# A nanobody against an E2F/DP winged-helix domain

The target is an E2F/DP family winged-helix DNA-binding domain-containing protein from Pterygota. Every structure and binding effect described here is computed rather than measured.

Target sequence: MADNQQSRFEKSLGLLTIRFVSLLQKAKDGVLDLKIAADMLAVRQKRRIYDITNVLEGIGLIEKKSKNSIQWK

Starting nanobody: QVQLVESGGGSVQAGGSLRLSCAASGRTDGIIYMAWFRQAPGKERENVAVILLIADRTYYAESVKGRFTISRDNAKNTVYLQMNSLKPEDTAVYYCAATFLLSLHYTRPERYSYWGQGTQVTVSS

Residues are numbered sequentially along each chain, not by an antibody scheme. The starting design sits mainly on two target helices. In CDR1, I32 rests on target G14 and T17. In CDR2, I54 covers target I18 and V21, while L52, A55 and R57 gather around L61 in a target loop. CDR3 sets F100 against target E10 and K11, L102 against target I52 and V55, L104 against target V55 and G58, and Y106 against target I59.

Each mutant is built on the running best and compared with it, beginning with this design.

## CDR2 and the neighbouring loops

When I54Y + R57E is introduced, the predicted complex is much weaker. Binder I54 loses its established seat on target I18 and V21, and R57 its seat on L61, since the mutant has no reliable placement. A bulky ring may crowd the helix, or the charge reversal may be unwelcome. The pair does not separate these possibilities.

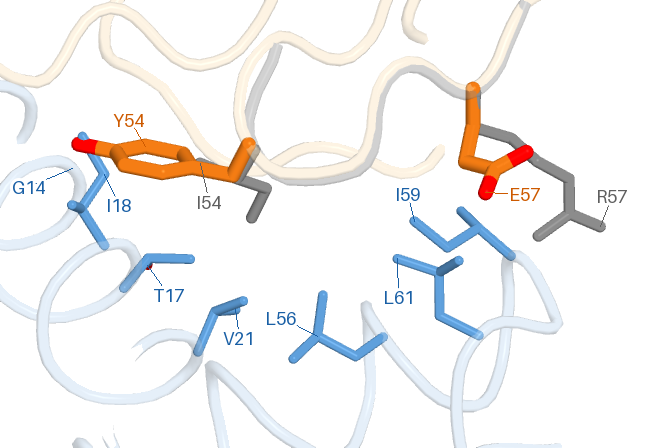
I54Y + R57E laid onto the earlier pose near target I18, V21 and L61, with old side chains gray, new ones orange and target residues blue. Here and below, any dashes link polar atoms that lie close in one sampled model; the text counts only contacts that most of the models share.

Now, when it comes to D29L + Y59N, predicted binding stays about where it was. Leucine at binder position 29 settles against target L15, which the aspartate only grazes, while N59 gives up the tyrosine's faint touch on target I59. Both sites look peripheral, though a small gain and loss could be cancelling.

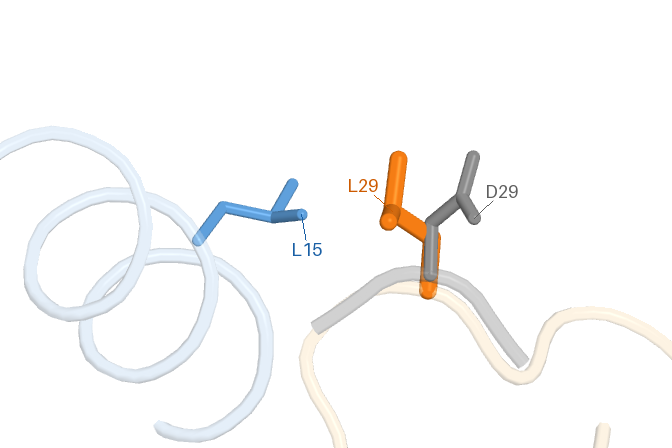
D29L beside target L15.

R57D + L102T appears highly detrimental to predicted binding. The long arginine on target L61 becomes a short acid, and the CDR3 leucine on target I52 and V55 becomes smaller and more polar. No dependable pose emerges, plausibly because two hydrophobic contacts are stripped back at once.

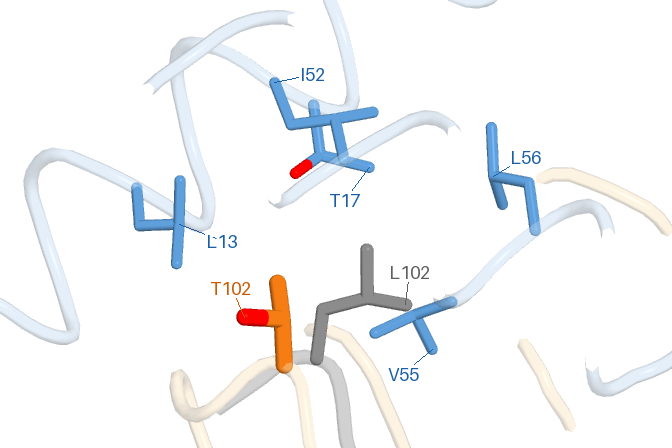
L102T laid onto the earlier pose among target L13, T17, I52, V55 and L56.

Computed for Y33H + R57G: much weaker binding, with no convincing docked arrangement. Binder Y33 only brushes target I59, whereas glycine removes the whole side chain that lies on L61. Position 57 is the likelier culprit, although it never changes alone.

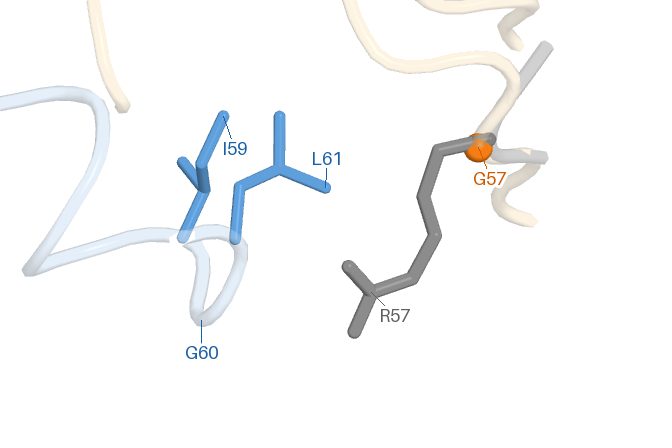
R57G laid onto the earlier pose near target I59, G60 and L61.

Taken together, I54Y + Y59V appears to disfavor binding in the prediction, and the pose is again uncertain. Binder R57 is intact here and Y59 makes little contact, so suspicion falls on the tyrosine at 54. It may fit target I18 and V21 less well than the compact isoleucine.

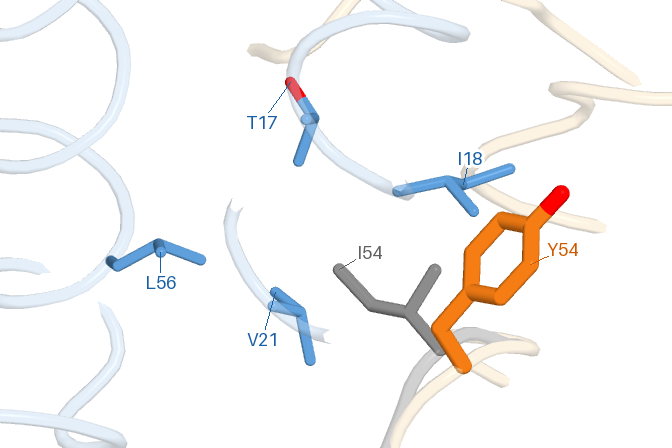
I54Y laid onto the earlier pose near target T17, I18, V21 and L56.

When I32L + Y33K is introduced, the modelled complex is weaker and cannot be placed with confidence. Binder I32 lies over target G14 and T17, where the glycine allows a close approach and branching may matter. Lysine at 33 also brings a charge near hydrophobic target I59. Either could be responsible.

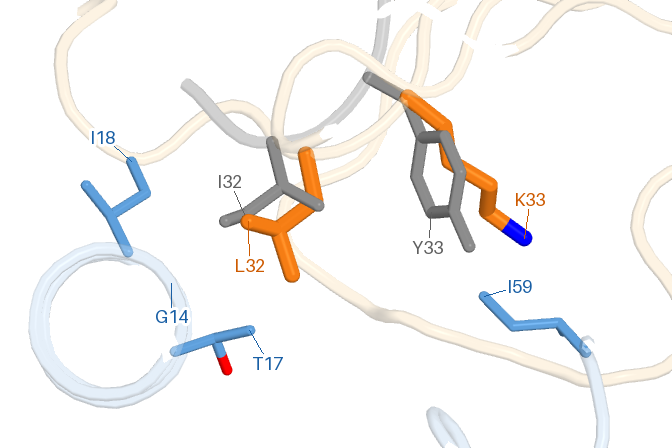
I32L + Y33K near target G14, T17, I18 and I59.

## The L61 patch and the E10–V21 helix face

Now, when it comes to L52I + L101R, predicted binding gets better. The side chain at binder position 52 shifts from target L61 to I59, while I54 picks up L61 and L102 picks up T17. R101 only skims target E10, as the leucine does, but its charge suits that acidic neighbour. Snugger packing and charge complementarity may both contribute. This mutant becomes the running best.

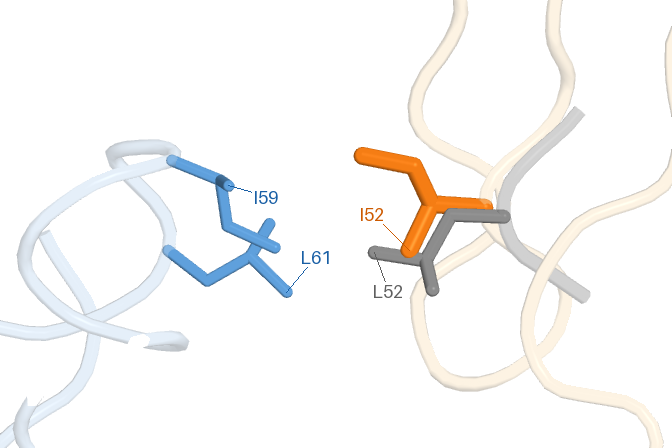
L52I beside target I59 and L61.

D29L + S113N appears inconsequential for predicted binding. Binder L29 again meets target L15, and N113, like the serine, hardly reaches E10. A salt bridge also forms between binder R101 and target E10, yet the added contacts bring no net benefit. Neither mutation is kept.

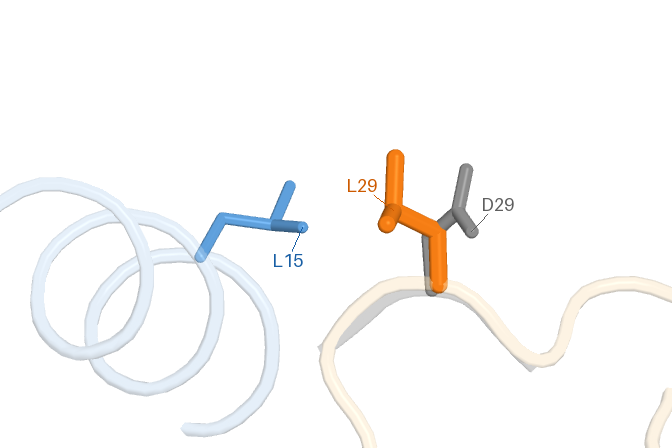
D29L against target L15.

Computed for G30N + I54T: much weaker binding, without a trustworthy pose. Binder G30 lies lightly along target G14, L15 and I18, where asparagine may lack room. Threonine keeps the branching of I54 but offers less hydrophobic surface to target I18, V21 and L61, which could also account for the loss.

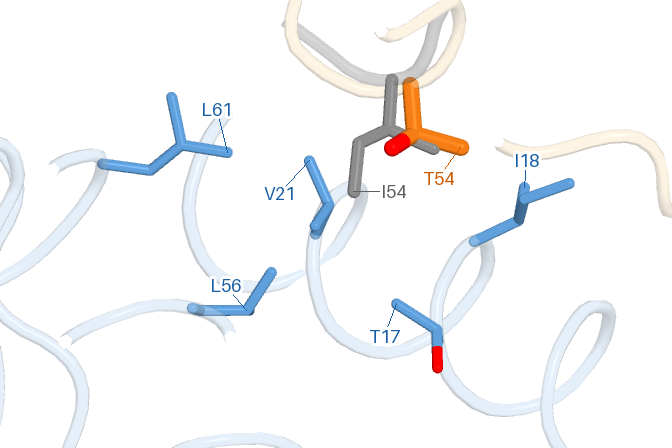
I54T laid onto the earlier pose near target I18, V21 and L61.

## CDR3 and the cleft between the helices

Taken together, G30S + L104M appears to favor binding strongly in the prediction. Binder M104 keeps the leucine's contacts with target V55 and G58 and adds I59, perhaps because its flexible chain follows the helix more closely. S30 has only glancing contact with target L15 and I18.

The surrounding interface also resettles. Binder I32 trades target T17 for I18, binder I52 gains L61 as I54 lets it go, R101 reaches target S7, and F100 eases off E10. The gain cannot be assigned to one mutation, and both pass into the running best.

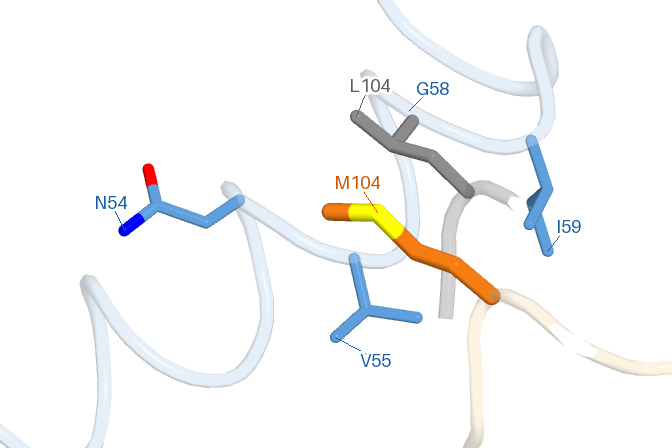
L104M against target N54, V55, G58 and I59.

When L102M + R111K is introduced, the predicted complex is tighter. By this stage binder L102 rests on target L13, T17 and V55 and makes a backbone-to-backbone hydrogen bond with E10. Methionine retains all of this and adds G14 and L56, suggesting that it fills the space between the helices more fully. Binder K111 preserves the arginine's salt bridge to E10. Both mutations are carried forward.

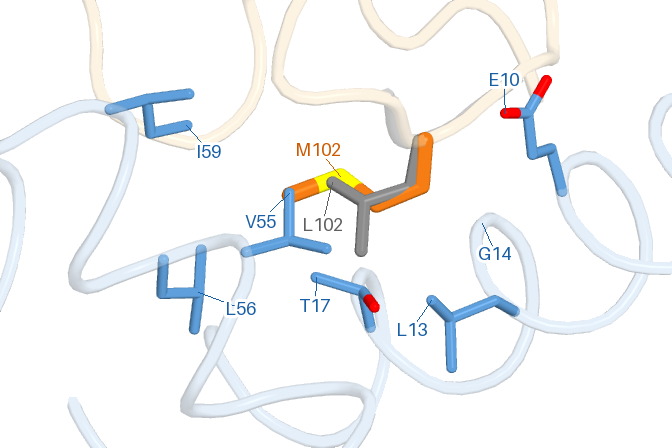
L102M among target E10, L13, G14, T17, V55 and L56.

Now, when it comes to I32G + I52K, predicted binding gets much worse, and no secure pose remains. Glycine removes the binder's cover over target G14 and I18, while lysine puts a charge where isoleucine meets target I59 and L61. Each change probably undermines a hydrophobic patch.

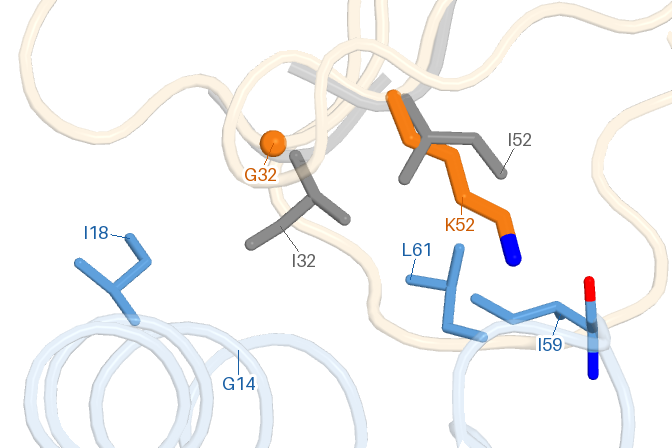
I32G + I52K laid onto the earlier pose near target G14, I18, I59 and L61.

F100Q + M104I appears to make little difference to predicted binding. Binder Q100 stays as loosely associated with target E10, K11 and G14 as the phenylalanine, and I104 keeps V55, G58 and I59. Position 104 therefore seems able to manage without methionine if a hydrophobic residue covers the same patch. The running best stands.

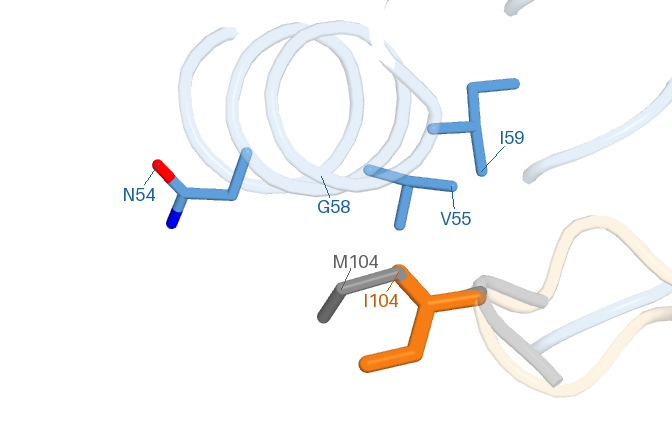
M104I against target N54, V55, G58 and I59.

Computed for S30G + M104R: much weaker binding. Binder R104 only grazes target V55 and I59 and loses G58, consistent with a charged group being a poor match for this nonpolar surface. Restoring G30 also drops a faint touch on target L15, so the serine's removal may share the cost.

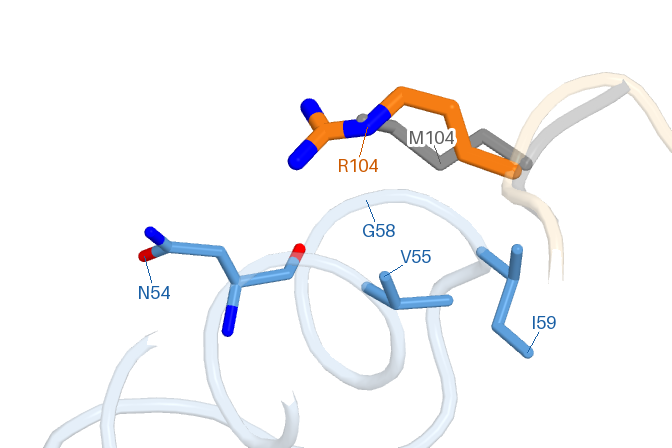
M104R near target N54, V55, G58 and I59.

## The flanks of the interface

Taken together, S30Y + I52R appears to disfavor binding strongly, and the model finds no reliable pose. Tyrosine adds considerable bulk to the binder beside target L15 and I18. Arginine, like lysine earlier, brings a long cation to target I59 and L61. Crowding and charge burial are both plausible explanations.

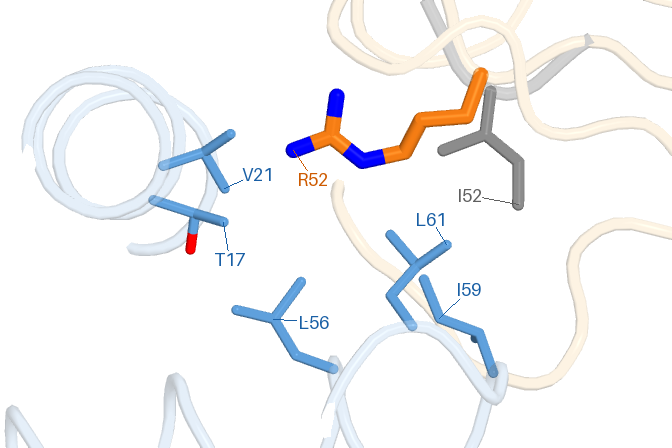
I52R laid onto the earlier pose near target L56, I59 and L61.

When F100Y + K111G is introduced, the predicted complex is much weaker. Binder G111 has no lasting target contact, so the salt bridge from this position to E10 disappears. Y100 keeps only a light touch on target G14, losing those on E10 and K11. The missing charge pair is the readier explanation, though the tyrosine may contribute.

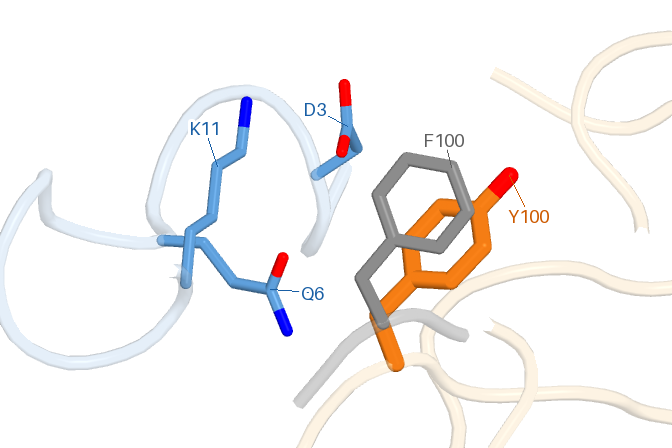
F100Y near target D3, Q6 and K11.

Now, when it comes to F100M + S113D, predicted binding stays roughly where it was. Binder M100 repeats the phenylalanine's loose contacts with target E10, K11 and G14. D113 turns a passing touch on target K11 into a salt bridge, but at the rim, water may offset much of its value. Neither mutation is retained.

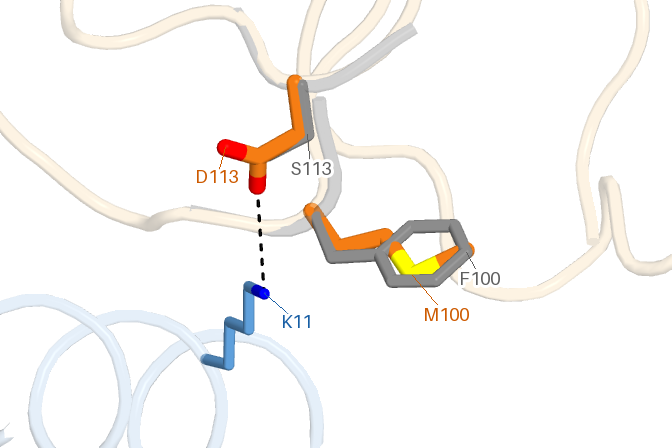
F100M + S113D beside target K11.

I32M + R57K appears highly detrimental to predicted binding, conservative as it looks. Binder M32 still covers target G14 and I18. K57 lies on target G60 and L61 but lacks the arginine's hydrogen bond to the K73 backbone. Binder I54 also loses its backbone hydrogen bond to target Q25, and A55 leaves W72. This suggests that arginine helps seat all of CDR2 in a way that charge alone cannot, though M32 may play a part.

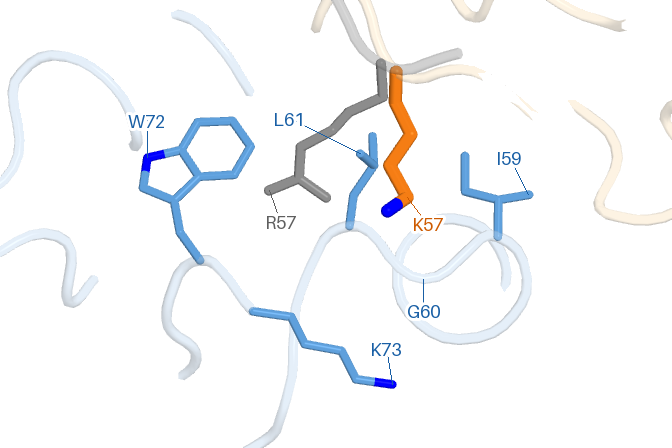
R57K near target G60, L61, W72 and K73.

Computed for I54K + S103P: much weaker binding, with the placement unresolved. Lysine replaces a binder isoleucine that rests on target V21 and bonds to Q25 through its backbone. S103 has only slight contact with target E10, V55 and I59, but proline could distort CDR3 between its two methionines. Either change might unseat a loop.

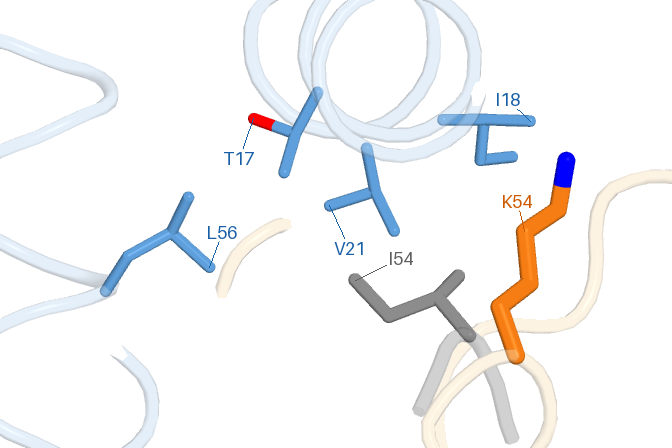
I54K laid onto the earlier pose near target T17, I18, V21 and L56.

## What the target wants

The overall best design carries G30S + L52I + L101R + L102M + L104M + R111K. It is predicted to bind far better than the start, with a confidently modelled interface.

Final nanobody: QVQLVESGGGSVQAGGSLRLSCAASGRTDSIIYMAWFRQAPGKERENVAVIILIADRTYYAESVKGRFTISRDNAKNTVYLQMNSLKPEDTAVYYCAATFRMSMHYTRPEKYSYWGQGTQVTVSS

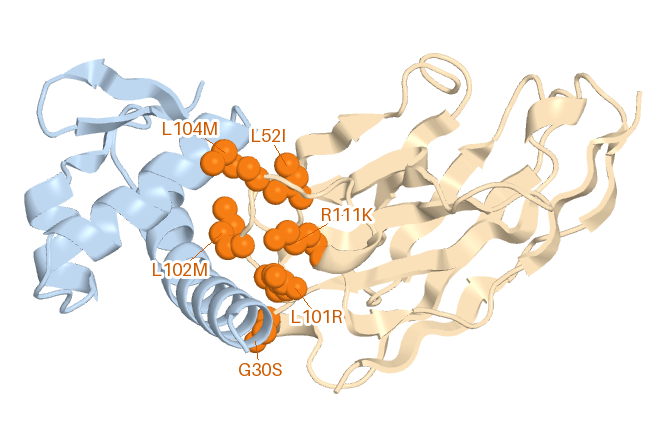
The final complex, with the target pale blue, the binder pale orange and side chains that differ from the start shown as orange spheres.

The predictions favor a hydrophobic centre supplied by CDR3. Binder M102 reaches between the target helices, M104 or I104 covers target V55, G58 and I59, and Y106 adds to the contact with I59. Around this centre they favor isoleucine at three binder positions: 32 over target G14 and I18, 52 over target I59 and L61, and 54 over target V21. Binder A55 fits against target L61 and W72.

Charge is favored at particular sites. Binder R101 and K111 both pair with target E10, and R57 lies along L61 while bonding to the K73 backbone. Every mutant that replaces R57 fares much worse, even with lysine. Binder position 30 seems best kept small, as serine, while positions 29, 59, 100 and 113 tolerate some variation without a predicted gain.

The predictions argue against charges at binder positions 52, 54 and 104, a ring or a smaller polar residue at 54, loss of hydrophobic bulk at 32 or 102, and removal of the cation at 111. Because all mutations come in pairs, these preferences for single positions remain inferences.